Q: The target is a response regulatory domain-containing protein from Chloroflexota.

Target sequence: MMTKTVQALIIDDDAYNVYVMERFLDKENISYVTIGDTSNLEDELDRCEQIDLVLLDLEMPHKDGYEVIDILKERYGDSVPIVACTVHTAEINRARKIGFSGFIAKPLDMDRFSDQISRILSGEEIWEAR

Starting minibinder sequence: SEEERRRERDRRNRERAEQFLRDLDEIADRPDLSDEERRRLLRERLREFGEFQHDWRRTGDPDSEEYRLEVAKRGFEYLFDL

Predicted starting complex, target first:
């Protein structure tokens, strides 16, 4: 019934950003699956098993995060929080309007990340441009 | 040429990344800092580098990705391997 380990889906095409996110999730004992190329997004999603949250970058070359959100909402509905993680903090209002469950600014803050993730997993929407 | 300008920008960016790593090394080795102060300075430098590397990625040199990842690994070791 309950999973022993929370699993995040990271969607981000930059190796630097993925490395950093993976290290932050490791500190939280959260496992992850990473999709770095959205060319075959739906096939990659078909291979994912239990996903408890999505951390989605908004700036990607093939499908940007706004194109990806529609695919994710169709697959996961409202049961999985889909959180924008981006350096483009001016996008926070657009992300809210389009239906993201939250927004976390990059670069990630080690002092805040644990609390941010805990709140997201408890069902709270996080909208933090800093 | 465009290619020449791109190569020059990439060279300058690599030089800044190497200076960034030297700055982290200096912060890590300073005997006058408390552990809390050291972590704070390291985090701030890593945050600043995150912003810089984002702009670097936008300049579009695909050969920089592996190097930027190497810098990330070396830089974040000061925070995550403690």
């Amino acid at each position: 019934m309950m999973t022993k380990t929370v699993q995040a889906l990271i969607i981000d095409d930059d190796a630097y950003n993925v490395y950093v996110m993976e290290r932050f999730l490791d500190k939280e004992n959260i496992s992850y699956v990473t999709i770095g190329d959205t060319s075959n997004l739906e096939d990659e999603l078909d291979r994912c098993e239990q996903i408890d949250l999505v951390l989605l970058d908004l700036e990607m070359p093939h499908k940007d995060g706004y194109e990806v959100i529609d695919i994710l909402k169709e697959r996961y509905g409202d049961s999985v929080p889909i959180v924008a993680c981006t350096v483009h903090t001016a996008e926070i209002n657009r992300a809210r309007k389009i239906g993201f469950s939250g927004f976390i600014a990059k670069p990630l803050d080690m002092d805040r990340f644990s609390d941010q993730i805990s709140r997201i997993l408890s069902g709270e929407e996080i909208w933090e441009a800093r | 040429s465009e290619e020449e300008r791109r190569r020059e920008r990439d060279r300058r960016n690599r030089e800044r990344a190497e200076q960034f790593l030297r700055d982290l090394d200096e912060i890590a080795d300073r005997p006058d800092l408390s552990d809390e102060e050291r972590r704070r300075l390291l985090r701030e430098r890593l945050r600043e580098f995150g912003e810089f590397q984002h702009d670097w990625r936008r300049t579009g040199d695909p050969d920089s990705e592996e190097y930027r990842l190497e810098v990330a690994k070396r830089g974040f070791e000061y925070l995550f391997d403690l």

A: Every structure and binding effect here is a computed prediction, presumably a fair guess but not a measurement.

Q: What do the binder mutations R43N, R47I, R68A and A72G do together?

A: This design is predicted to bind more tightly and becomes the current lead. On the binder's second helix, Asn43 trades arginine's salt bridge with the target's Asp111 for hydrogen bonds to Asp109, Asp111 and the Met110 backbone. Ile47 keeps the contact with target Pro107 and adds Asp109. On the third helix, Ala68 gives up a salt bridge to the target's Asp14 but touches Tyr16, while Gly72 only grazes Tyr16 and Tyr19. A closer fit to the target's loop may explain the gain, though no single mutation can be credited.

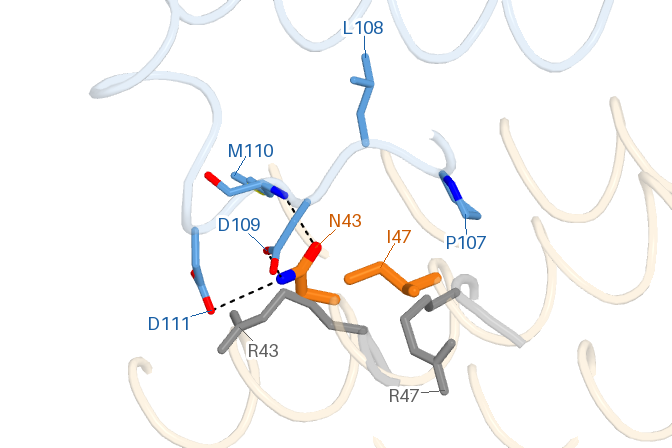
R43N and R47I beside target Pro107, Asp109, Met110 and Asp111, with old side chains gray, new ones orange and target residues blue. Each close-up shows one of several predicted models, with close polar atoms joined by dashes; the text follows the consensus of the predictions, so the two can differ.

Q: What about R39N, N43R, G50V and K73V?

A: Predicted binding is far weaker, and the current lead stays. The binder cannot be placed reliably, so its new contacts are unknown. The mutations remove Arg39's salt bridge to target Asp111 and Asn43's hydrogen bonds, and put a branched side chain where Gly50 lay near target Tyr16 and Pro107. Any of these could contribute, as could replacing Lys73.

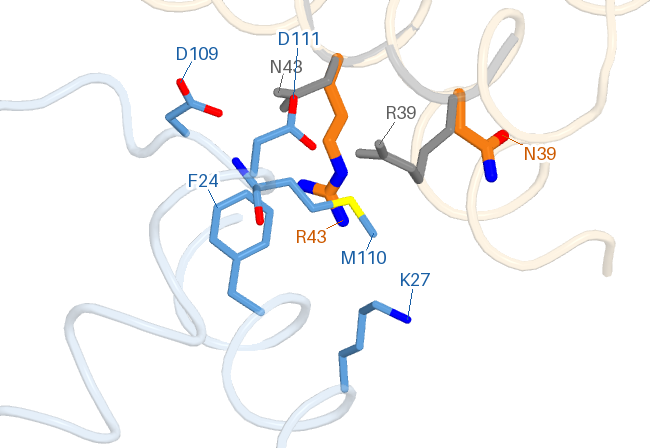
N43R and R39N, laid onto the earlier design's pose, near target Asp109, Met110 and Asp111.

Q: How does F49I fare, on the second helix?

A: It is predicted to bind much more weakly. The binder's Phe49 rests against the target's Tyr16, which isoleucine hardly reaches. Binder Asn43 and Arg57 also lose a hydrogen bond each, and new packing from the third helix does not compensate. The aromatic ring probably helps seat the whole helix.

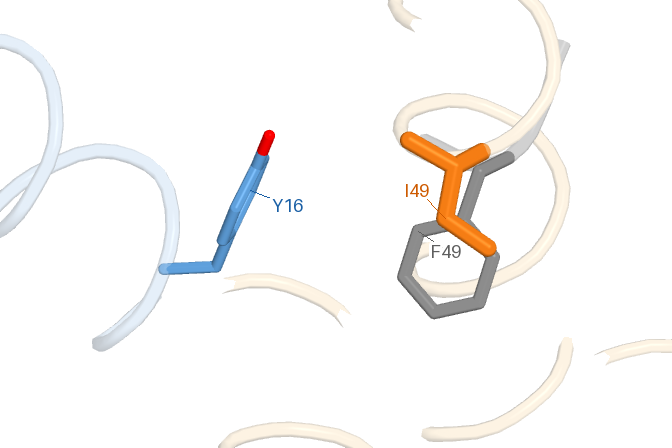
F49I beside target Tyr16, with the old binder laid onto the new pose.

Q: And N43H?

A: Weaker binding is predicted. His43 touches the target's Met110 but makes none of asparagine's hydrogen bonds, and binder Ile47, Glu51 and His54 each lose a contact. A compact amide seems to suit this acidic loop better than a ring.

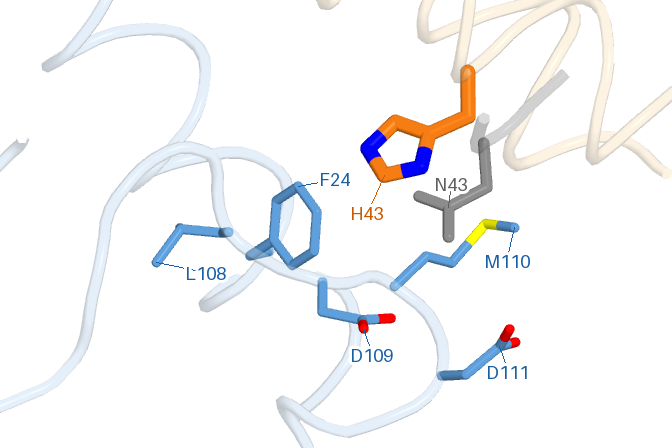
N43H beside target Asp109, Met110 and Asp111.

Q: What happens with F80L, near the end of the third helix?

A: The design is expected to bind more tightly and takes over as the current lead. Phe80 touched the target's Arg23, Lys27 and Met110, whereas Leu80 keeps only Arg23. Elsewhere, binder Gln53 gains a hydrogen bond to target Asp14, and binder Leu69 settles against Ala15 and Tyr16, while a few other contacts go. The local contacts do not explain the gain, but a smaller side chain may let the helix sit better.

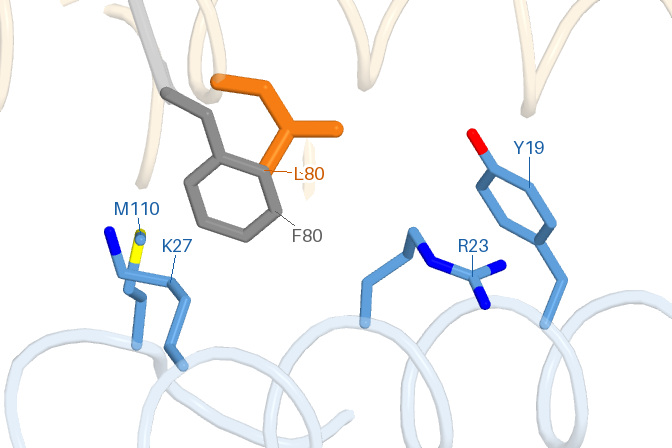
F80L among target Tyr19, Arg23, Lys27 and Met110.

Q: What follows from A68R with F76V?

A: Predicted binding tightens, so both mutations carry forward in the current lead. Ala68 had no consistent partner, and the restored arginine regains its salt bridge with the target's Asp14. Val76 lies against target Tyr16, Tyr19 and Arg23, where phenylalanine covered Tyr19, Val20, Arg23 and Phe24. Binder Leu80 now reaches target Met110, though Gln53 loses its new hydrogen bond. Either the charge pairing or the compact hydrophobic fit could be responsible.

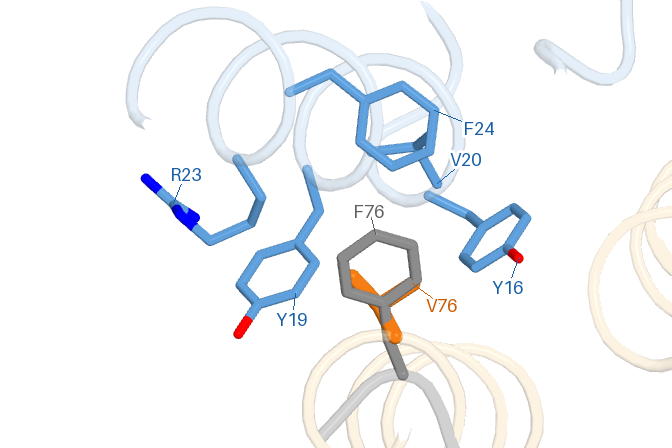
F76V among target Tyr16, Tyr19, Val20, Arg23 and Phe24.

Q: How about L69M and L79W, both on the third helix?

A: The pair is predicted to bind more weakly. Met69 meets the target's Ala15 and Tyr16 just as leucine did. Trp79 extends beyond target Met110 to Phe24 and Lys27, but binder Leu80 loses Met110 and binder Ile47 loses Pro107. The large ring may displace its neighbours, though the mutations cannot be separated.

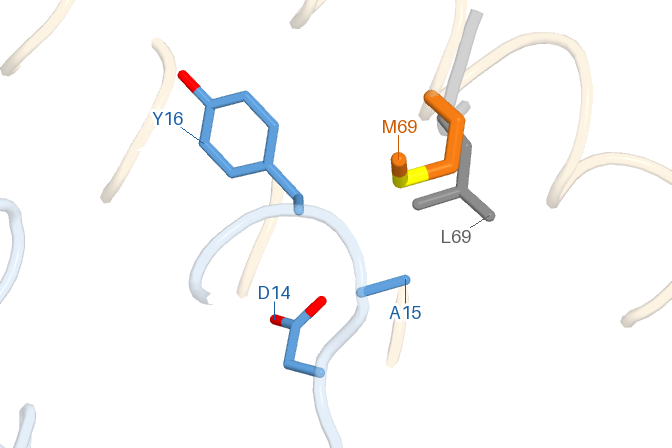
L69M beside target Asp14, Ala15 and Tyr16.

Q: What do G50A and E77D do?

A: Predicted binding is essentially unchanged, and the current lead stands. Ala50 makes fuller contact with the target's Pro107 than glycine did. Asp77 keeps glutamate's hydrogen bond to target Tyr19 and adds a salt bridge with Arg23. However, binder Val76 loses that arginine and binder Leu80 loses Met110, so gains and losses may cancel.

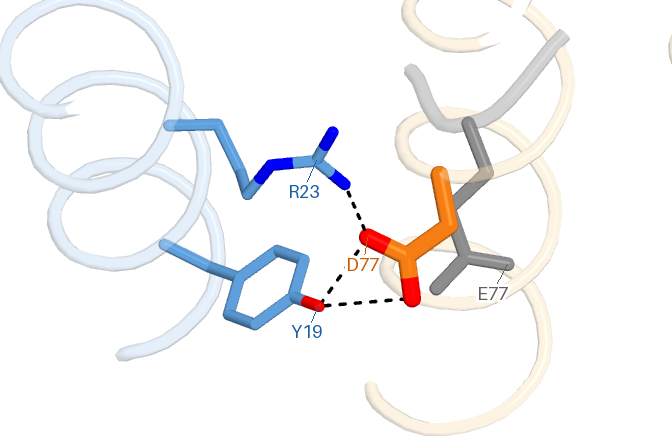
E77D beside target Tyr19 and Arg23.

Q: And H54M with L69N?

A: This design is modelled as binding more weakly. Met54 gives up histidine's hydrogen bond to the target's Glu59, keeps Val87 and adds Lys106 and Pro107. Asn69 touches target Tyr16 but no longer Ala15. The binder's Arg57 and Arg68 also lose polar contacts with target Asp13 and Asp14. A polar side chain may suit the nonpolar patch at position 69 poorly, but either mutation could contribute.

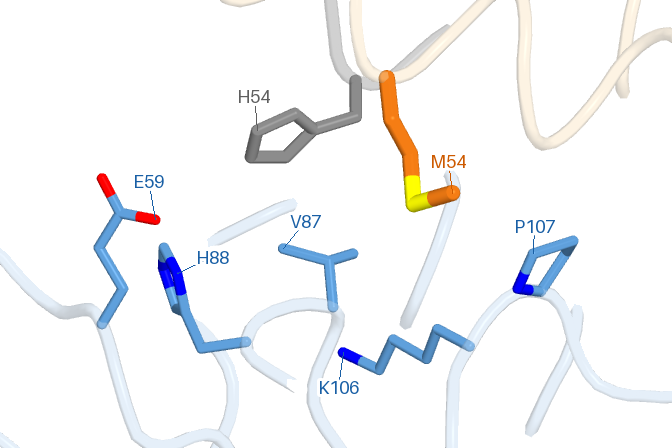
H54M among target Glu59, Val87, Lys106 and Pro107.

Q: What does L79V do?

A: It makes little difference to predicted binding, so the current lead keeps leucine. Val79 still lies against the target's Met110, and a smaller hydrophobic side chain appears sufficient for that flexible, nonpolar partner.

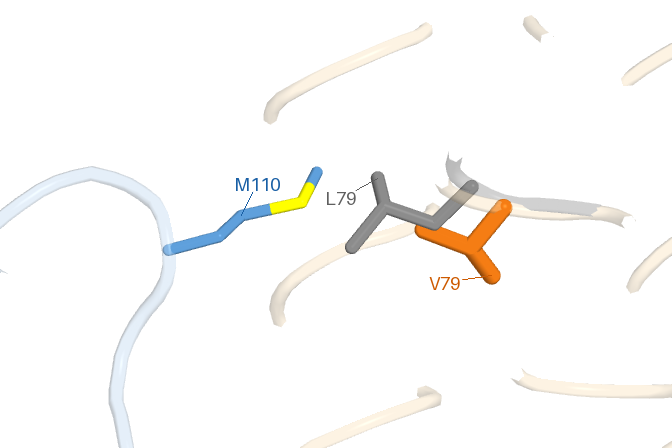
L79V beside target Met110.

Q: How do L69Q and K73N fare?

A: The prediction is for weaker binding. Gln69 holds the target's Ala15 but loses Tyr16, while Asn73 touches Tyr19 as lysine did. A new salt bridge from binder Glu77 to target Arg23 does not make up the difference. Both amides may offer these nonpolar surfaces less than leucine and lysine's long carbon chain.

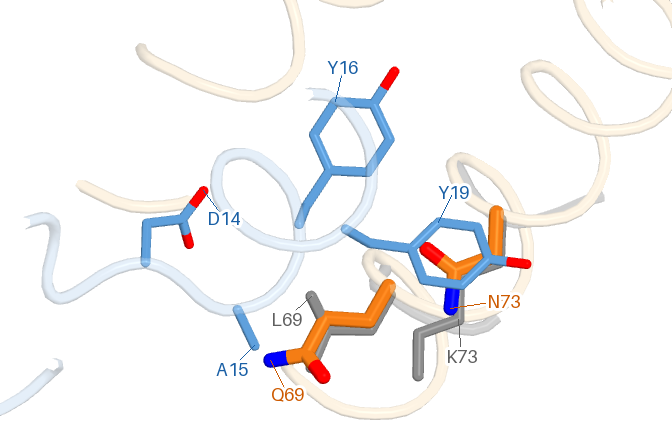
L69Q and K73N near target Ala15, Tyr16 and Tyr19.

Q: What about E51F, on the second helix?

A: Binding is predicted to be far weaker. The binder's Glu51 lay against the target's Pro107, and with phenylalanine no dependable arrangement of the complex emerges. Aromatic rings often pair well with proline, but this one may be too bulky, although no contacts are available to confirm that.

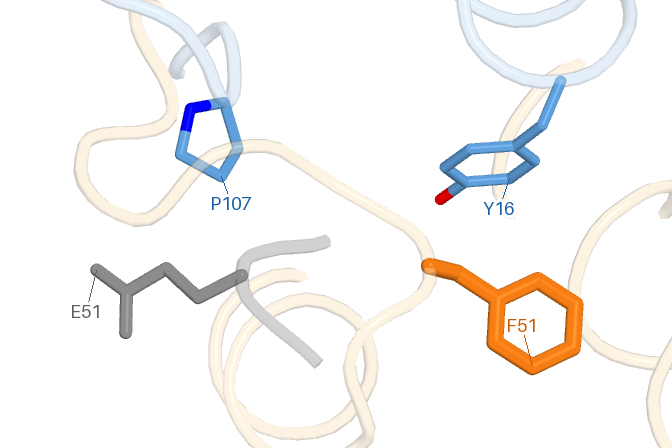
E51F, laid onto the earlier design's pose, near target Tyr16 and Pro107.

Q: What comes of E51W, R57W, L69K and K73P together?

A: This design is expected to bind much more weakly. Trp51 still touches the target's Pro107. Trp57 only brushes target Glu59, forfeiting arginine's salt bridge and backbone hydrogen bond with Asp13 and its contact with Asp14. Lys69 has no lasting partner where leucine had target Ala15 and Tyr16. Pro73 still meets target Tyr19, but proline tends to disrupt helices. There are several plausible causes, none isolated.

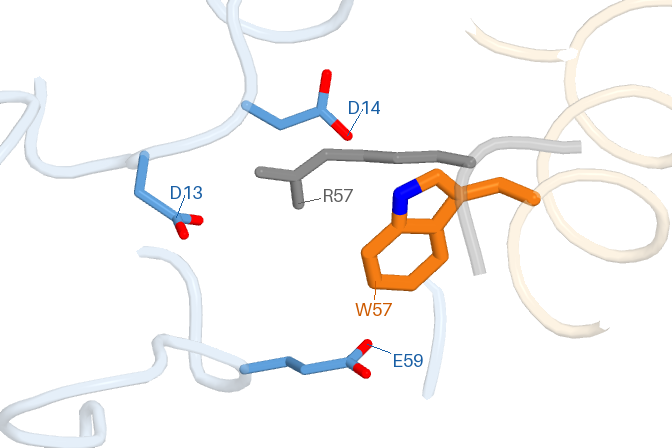
R57W near target Asp13, Asp14 and Glu59.

Q: And V76Q?

A: Predicted binding weakens sharply. Of valine's partners on the target, Tyr16, Tyr19 and Arg23, glutamine keeps only Tyr19. Binder Glu77 also loses its hydrogen bond to that tyrosine, and binder Leu80 loses target Met110. Position 76 seems to need a nonpolar side chain to hold the third helix in place.

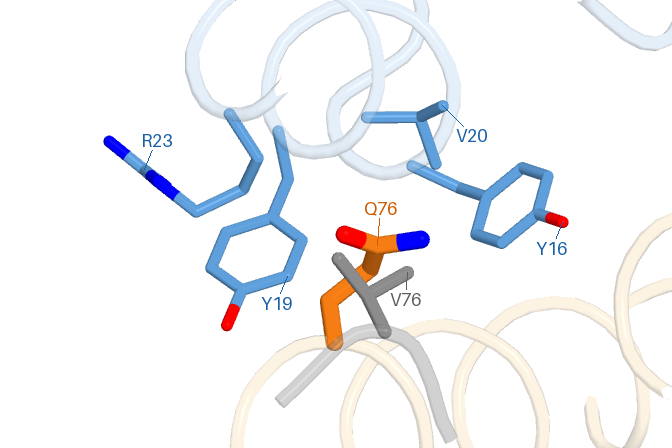
V76Q among target Tyr16, Tyr19, Val20 and Arg23.

Q: How does L79R do?

A: It is predicted to bind more weakly. Arg79 keeps leucine's contact with the target's Met110 and adds a salt bridge to Asp111. That pairing may not repay the cost of placing a charge against methionine.

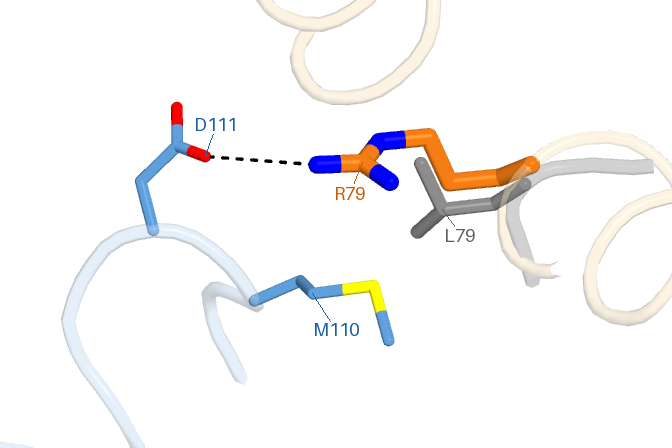
L79R beside target Met110 and Asp111.

Q: What happens with H54F?

A: Predicted binding stays about level, and the current lead is retained. Phe54 cannot make histidine's hydrogen bond to the target's Glu59, but keeps Val87 and adds Asn17, Lys106 and Pro107, while binder Ile47 loses that proline. Broader packing apparently can stand in for the hydrogen bond.

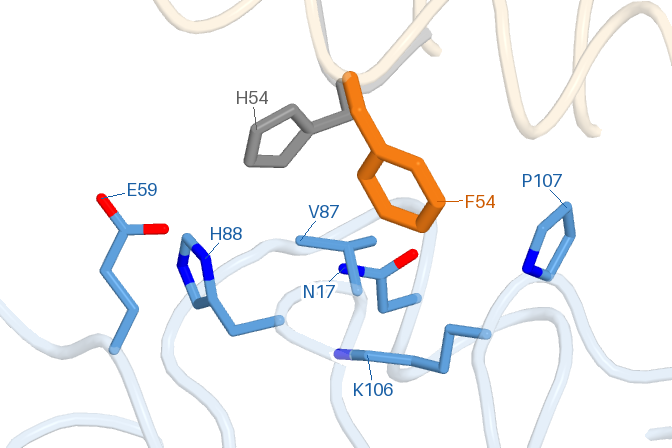
H54F among target Asn17, Glu59, Val87, Lys106 and Pro107.

Q: And L79E?

A: The design is expected to bind more weakly. Glu79 touches the target's Met110, as leucine did, so the contacts alone do not explain it. Since arginine also fares worse and valine is tolerated, this position probably dislikes charge of either sign.

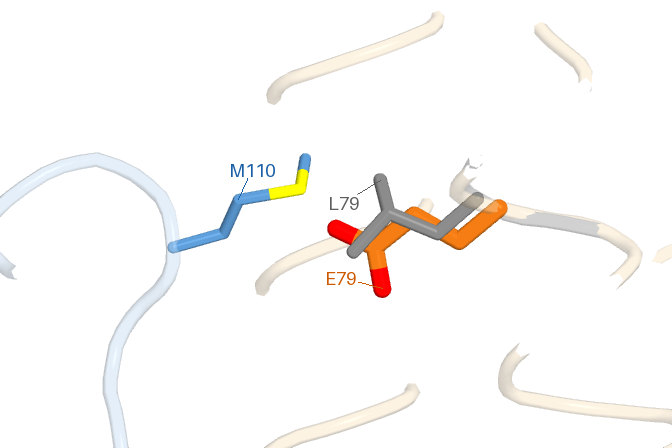
L79E beside target Met110.

Q: Which design is best overall?

A: The one reached with A68R and F76V, which is predicted to bind far more tightly than the start. It carries R43N, R47I, A72G, F76V and F80L, with position 68 back to arginine.

Final sequence: SEEERRRERDRRNRERAEQFLRDLDEIADRPDLSDEERRRLLNERLIEFGEFQHDWRRTGDPDSEEYRLEVGKRGVEYLLDL

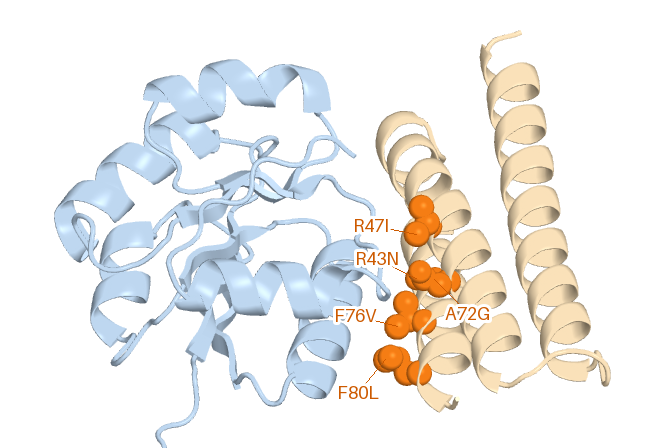
The final complex, with the target pale blue, the binder pale orange and side chains that differ from the start as orange spheres.

Q: What does this target want from a binder?

A: The predictions favor compact hydrophobic side chains along the third helix: Leu69 against the target's Ala15 and Tyr16, Val76 against Tyr16, Tyr19 and Arg23, leucine or valine at 79 against Met110, and leucine over phenylalanine at 80. On the second helix they favor aromatic Phe49, Ile47 and Glu51 beside target Pro107, and either histidine or phenylalanine at 54.

For the target's acidic loops, they favor binder Asn43 hydrogen bonding around Asp109 and Asp111. The best design also pairs binder Arg39, Arg57 and Arg68 with target Asp111, Asp13 and Asp14 respectively, though none of these arginines is changed alone.

They argue against histidine at 43, isoleucine at 49, bulky aromatics at 51, glutamine at 76, charge at 79 and, less certainly, polar residues at 69. Extra contacts or salt bridges do not by themselves bring tighter predicted binding.